# Fitting a minibinder to a PIN domain

We begin with a tryptophan. It sits on a helix of our target, a PIN domain-containing protein from Pseudomonadota, offering its broad ring to a 73-residue minibinder.

Here is the target: MQNYPNIKLLLDTHVFLWLMNGENELSIKAKEILEQSLIDGSVAISAISLWEISMLHARERILLNQPCLTWIKRSLEAPGITLYPLTPEVTVESTSLPGGFHGDPADRIIVATARVLGIPLITRDQKILDYGKDNYLHCIKA

And here is the starting binder: QKVLRIEASPEQREEFEEIIEFLKGITPEEREKFKKRVRVAEQLHRSGSPAIPAYLYVFRKLREEILRERREQ

Folding the sequences together gives this model.
């Protein structure tokens, strides 16, 4: 099994995108945590986030300054960011989340990834934040 | 519906290039002392990644810290 001992922080898709456009959408706390984690090489995004980015681009909800595939590949070459795969463990966890989480498939996979890894998820999605308040995962409000 | 433009501003790109040029001129002692952040900056620059805004504040502080230490010596 590939070992990811450095991963300490998972980003929701919208947080990843906000980092790339420089808009000051992040809370001060989230920004400080993220900056340190990027330097430490401990940030991950889920493979499902790439699918979400591609869908947003295809639906013209985001504008990229490069073809989508090129943009994604170059984004993944940034130091400090690891692409975490859709493992068997994450897959199964995503369909059996405790407490009745009713998010869409991508949300479920991202939440499951944070739970399997035992790491916090930075997000502004209120459904996920509420799930964190019930102690099903550690959330950091973006 | 909101359309989000995903790119660094020209000002952010210019500031990043200025920091990279500054780092080319640091001493071997400075490079070793701050090597983690220096390495990350150089790797980001070489990659062509769109992630410049995510790191820019850290790199700005790196330059400030190096300059401050020069004045204290």
């Amino acid at each position: 099994m590939q070992n990811y001992p450095n991963i300490k922080l998972l980003l929701d898709t919208h947080v990843f995108l906000w980092l790339m456009n420089g808009e000051n959408e992040l809370s001060i706390k989230a920004k400080e945590i993220l900056e340190q984690s990027l330097i430490d090489g401990s940030v991950a995004i889920s493979a499902i986030s790439l699918w979400e980015i591609s869908m947003l681009h295809a639906r013209e909800r985001i504008l990229l300054n490069q073809p989508c595939l090129t943009w994604i590949k170059r984004s993944l070459e940034a130091p400090g960011i690891t692409l975490y795969p859709l493992t068997p463990e994450v897959t199964v966890e995503s369909t059996s989340l405790p407490g009745g989480f009713h998010g869409d498939p991508a949300d479920r996979i991202i939440v499951a990834t944070a739970r399997v890894l035992g790491i916090p998820l930075i997000t502004r999605d209120q459904k996920i934040l509420d799930y964190g308040k019930d102690n099903y995962l550690h959330c950091i409000k973006a | 519906q909101k359309v989000l433009r995903i790119e660094a501003s020209p000002e952010q790109r210019e500031e990043f290039e200025e920091i990279i040029e500054f780092l080319k001129g640091i001493t071997p002692e400075e490079r070793e002392k701050f090597k983690k952040r220096v390495r990350v900056a150089e790797q980001l620059h070489r990659s062509g990644s769109p992630a410049i805004p995510a790191y820019l504040y850290v790199f700005r502080k790196l330059r400030e810290e190096i300059l401050r230490e020069r004045r204290e010596q």

That tryptophan is the target's W71, touched by binder I6 and P50. The binder's opening loop pairs backbones with target R61 and L63, while its second and third helices lie against target I39 and P79. Every structure and binding outcome here is computed, not measured.

## K2->R and L4->Y

With these two loop substitutions, binding would probably be weakened. R2 forms salt bridges with target E23 and E25, and Y4 nestles against L17, W18 and W71. But binder Q1 loses its hydrogen bond to target R61, and binder I6 leaves L17 and I62, losses that may outweigh the gains.

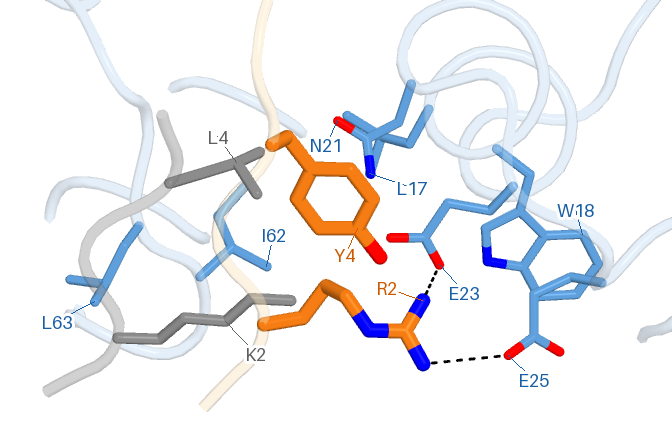
K2->R and L4->Y near target W18, E23 and E25, with the old binder overlaid on the new pose, old side chains gray, new ones orange and target residues blue. Only one of the repeated predictions is pictured each time, with dashes for its possible hydrogen bonds; the discussion ignores those that don't recur across predictions.

## K2->E and V3->E

On this prediction, two glutamates would make the starting design bind more weakly. E3 keeps the valine's contact with target L63, but E2 finds no steady partner, and binder Q1 lets go of R61. Repulsion from target E23 and E25 may contribute.

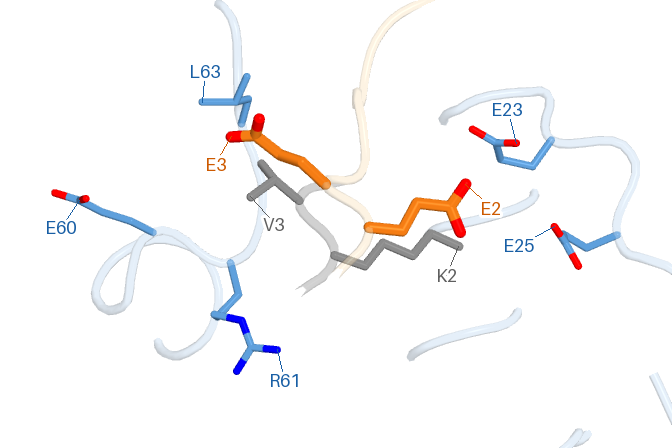
K2->E and V3->E near target E23, E25, R61 and L63.

## I6->L and P50->Y

The predicted call here is reduced binding. The binder shifts, and L6 keeps target M20 and W71 but lacks the isoleucine's contacts with L17, I62 and L64 and its backbone bond to L63. Y50 hydrogen-bonds to target R74, apparently too little compensation.

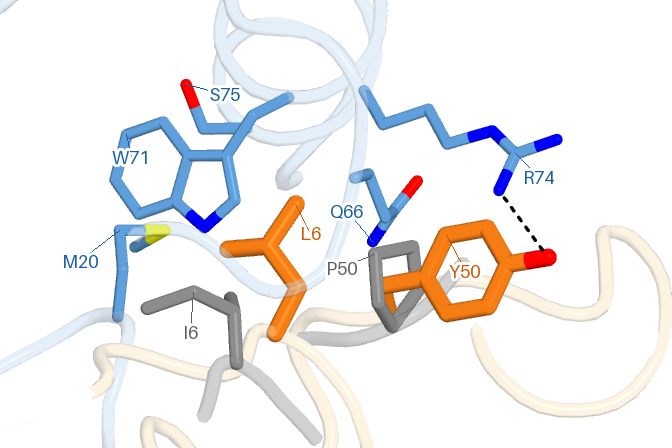
I6->L and P50->Y, overlaid on the new pose, near target M20, W71 and R74.

## E7->P and A8->E

Against the best design so far, still our starting one, this mutant ranks lower for predicted binding. P7 stays against target N65, which E8 only grazes, and binder I6 loses target I62. Perhaps proline constrains the loop awkwardly.

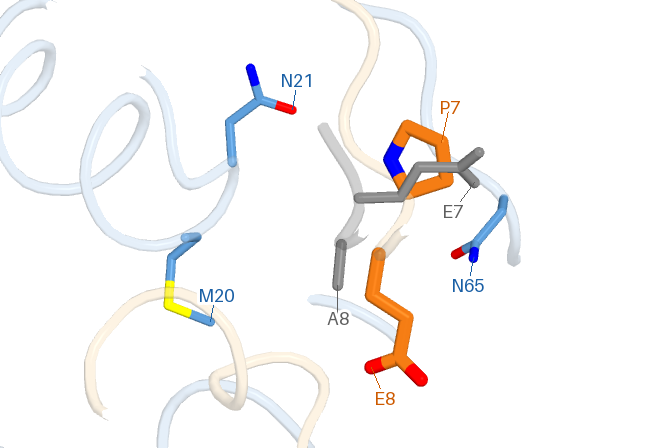
E7->P and A8->E near target M20, N21 and N65.

## Y55->F and F59->M

Consider these two substitutions in the third helix. Predicted affinity falls sharply, and the mutant cannot be placed reliably on the target. Phenylalanine lacks the hydroxyl with which Y55 likely bonds to the backbone of target P79. F59 only brushes target I39 but might support the binder's fold, so either change could matter.

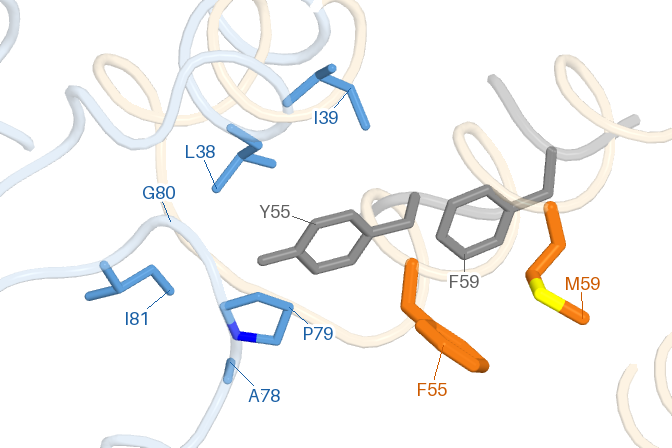
Y55->F and F59->M, laid onto the earlier pose, near target L38, I39 and P79.

## L4->K and E7->G

For this mutant, computed affinity roughly matches the starting design, which we keep. K4 preserves the leucine's backbone bonds and adds a salt bridge to target E23. G7 trades contact with target N65 for a backbone bond to N21. The effects may simply cancel.

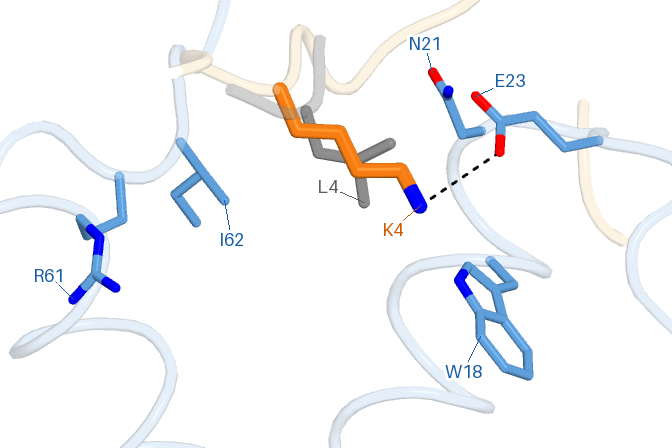
L4->K near target W18, E23 and R61.

## Y57->W and V58->I

If we enlarge these two third-helix residues, binding would probably improve. W57 keeps target E35 and also reaches K31, while I58 adds L38 to the valine's contacts with E35 and I39. More nonpolar surface plausibly fits this target helix better, though we cannot divide the credit. We carry both forward.

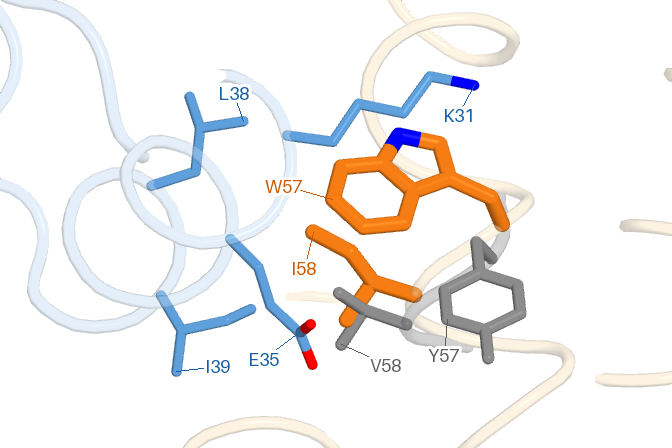
Y57->W and V58->I near target K31, E35, L38 and I39.

## G48->F and A54->E

As modelled, this pair would make binding much weaker than in our new best. The glycine's backbone bond to target R74 disappears, and F48 finds no lasting contact. E54 puts a charge against target L19 and M20, a greasy patch that probably prefers alanine.

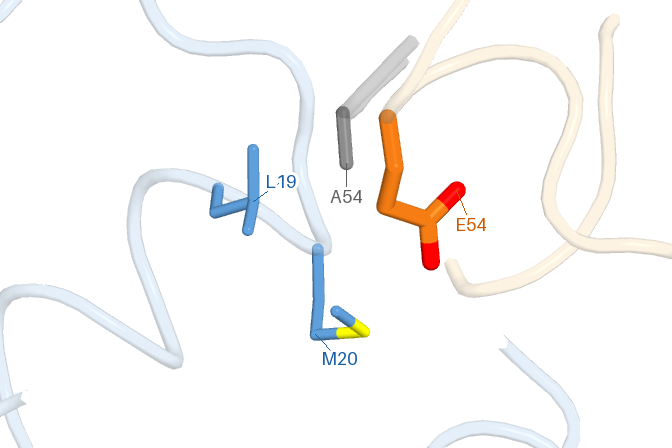
A54->E near target L19 and M20.

## L4->A and A54->S

Our predicted call for this pair is greatly reduced binding. A4 pairs with the target backbone but loses the leucine's contacts with N21 and I62. S54 adds hydrogen bonds to the backbone of target L19 and M20. Lost packing, the cost of burying a hydroxyl, or both could be responsible.

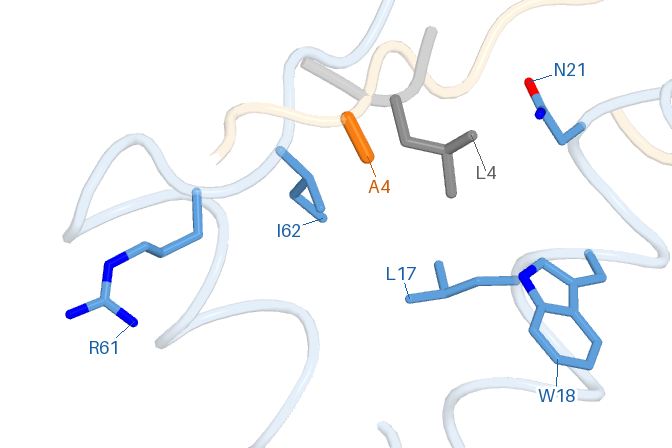
L4->A near target N21, R61 and I62.

## R37->M and P50->I

Benchmarked against the best design so far, this mutant ranks lower for predicted binding. M37 still rests on target I39, and I50 on R74 and S75. The contacts do not explain the drop.

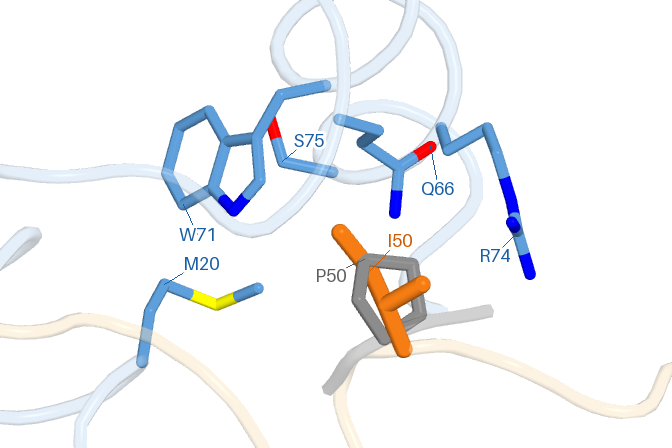
P50->I near target W71, R74 and S75.

## K2->R and L4->Y

Consider our first pair again, now alongside binder W57 and I58. Predicted affinity rises. Where K2 only grazes target R61, R2 forms salt bridges with E23 and E25 and pairs backbones with L63. Y4 keeps the leucine's partners and adds target L17, W18 and W71, plus a backbone bond to N65.

These two residues make the same contacts as in our first mutant, so the difference presumably lies around them. This time, for instance, binder Q1 gains a hydrogen bond to the backbone of target E60. We carry both substitutions forward.

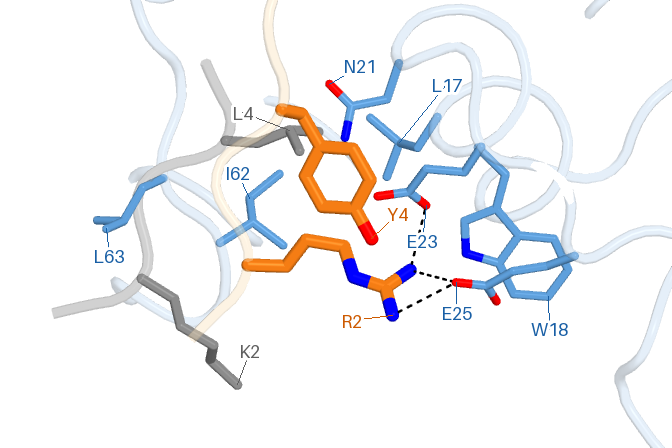
K2->R and L4->Y, overlaid on the new pose, near target L17, W18, E23 and E25.

## Q1->E and R37->K

With these substitutions, binding would probably be about the same, so we adopt neither. E1 gives up the glutamine's contacts with target E60, R61 and L63, suggesting that they are dispensable here. K37, like the arginine, bridges to target E35 and touches I39.

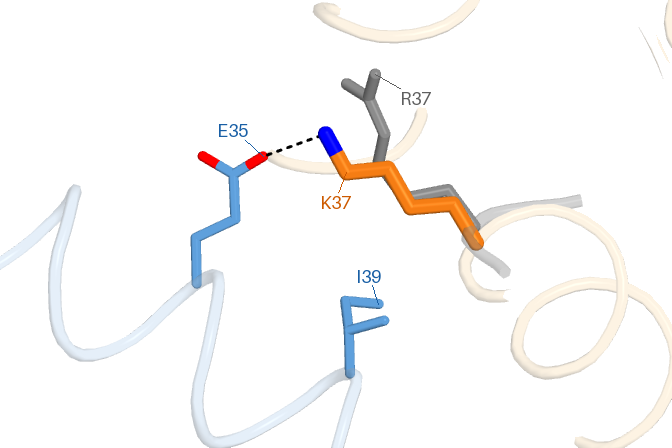
R37->K near target E35 and I39.

## E7->Q and I58->Q

On this prediction, two glutamines would make binding far weaker. Q7 loses the salt bridge to target R74. Q58 bonds to the backbone of target E35 but gives up L38, placing a polar group where a nonpolar one seems to fit. The binder also shifts, and its R2 no longer lies against target E23.

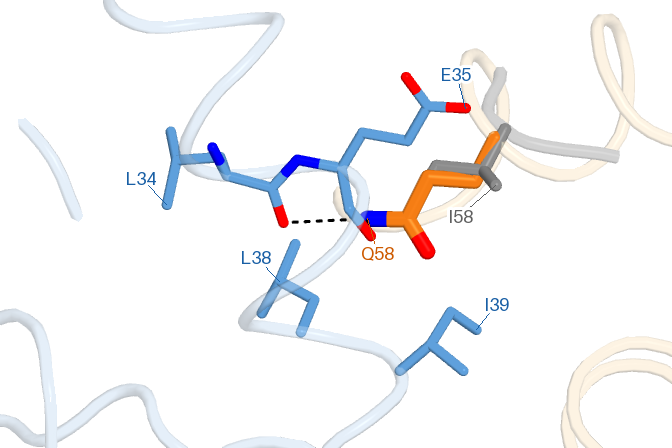
I58->Q near target E35, L38 and I39.

## E14->A and R37->K

The predicted call is essentially no change, and the best design so far stays. Position 14, in the binder's first helix, has no steady target contact either way, and K37 again preserves the charge pairing with target E35.

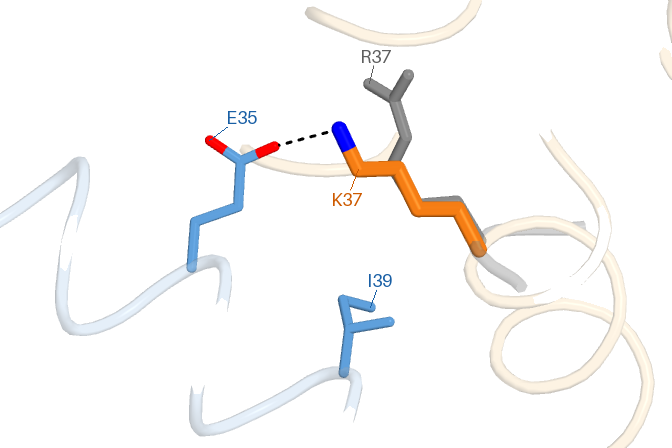
R37->K beside target E35 and I39.

## Y4->R and R37->K

Against the best design so far, this mutant ranks lower for modelled binding. R4 bridges to target E23, but the ring's contacts with L17, W18, I62 and W71 vanish and the binder shifts. Since K37 keeps its contacts and appears in two neutral mutants, losing tyrosine is the likelier cause.

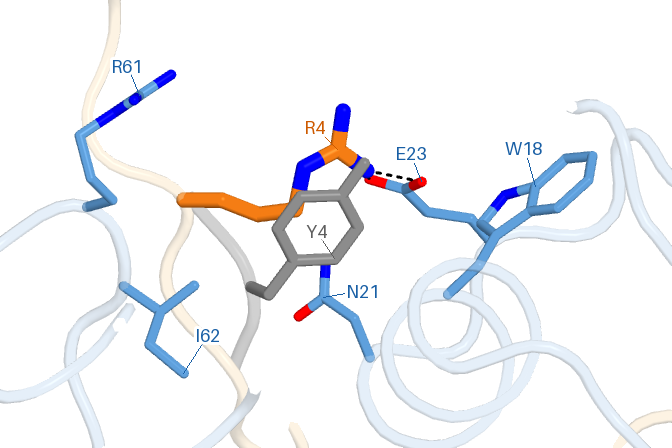
Y4->R, overlaid on the new pose, near target W18, E23 and I62.

## R2->Q and K61->I

Consider removing these two positive charges. Predicted affinity is lowered. Q2 keeps the backbone pairing with target L63, but a hydrogen bond to E23 replaces the salt bridges to E23 and E25. I61 loses the lysine's bridge to target E35. Either loss could account for the result.

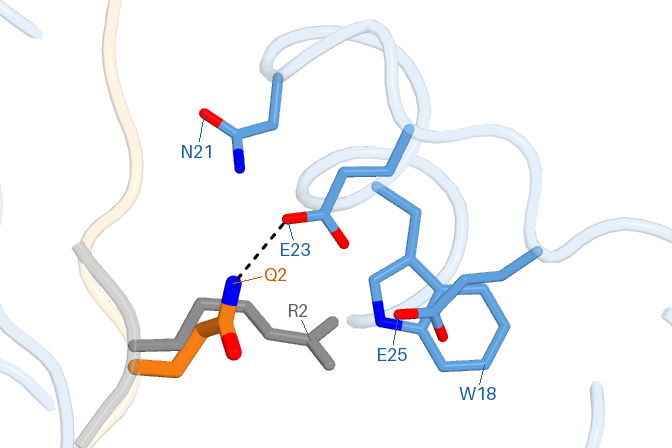
R2->Q near target E23 and E25.

## Q1->E and Y4->K

For this mutant, computed affinity is greatly decreased. E1 bridges to target R61 and K4 to E23, but the aromatic packing is gone, the binder shifts, and its R2 loses target E23 and E25. Lysine is tolerated in place of L4 earlier; here it probably disrupts an arrangement built around tyrosine.

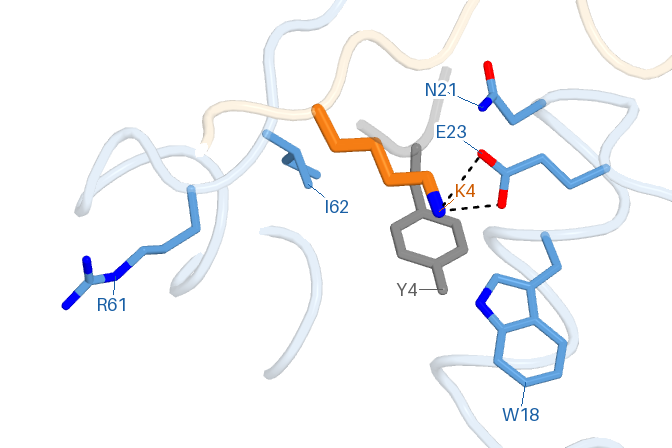
Y4->K, overlaid on the new pose, near target W18, E23 and I62.

## What this target wants

The best design overall carries K2->R, L4->Y, Y57->W and V58->I. It has a confidently modelled interface and is predicted to bind far better than the start.

Here is its sequence: QRVYRIEASPEQREEFEEIIEFLKGITPEEREKFKKRVRVAEQLHRSGSPAIPAYLWIFRKLREEILRERREQ

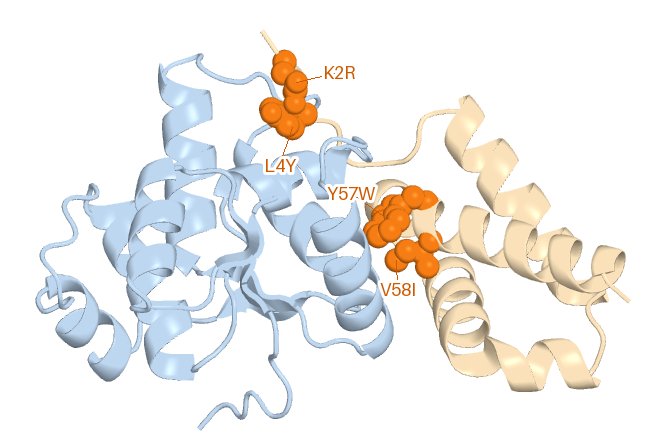
The final complex, with the target pale blue, the binder pale orange and side chains that differ from the start as orange spheres.

The predictions favor a binder loop that pairs backbones with target L63 and N65, with an aromatic residue at position 4 against W18 and W71 and a positive one at position 2 facing E23 and E25. In these mutants, that pairing helps only once the third helix has larger nonpolar residues at 57 and 58, covering target K31, E35, L38 and I39.

They also favor keeping binder A54 small and nonpolar against target L19 and M20, Y55 against P79, E7 opposite R74, and positive residues at 37 and 61 near E35. Since every mutant pairs two substitutions, these individual preferences remain inferences. The things to avoid appear to be acidic residues at 2 and 3, polar ones at 54 and 58, bulky replacements for G48 and P50, and trading the ring of Y4 for a salt bridge.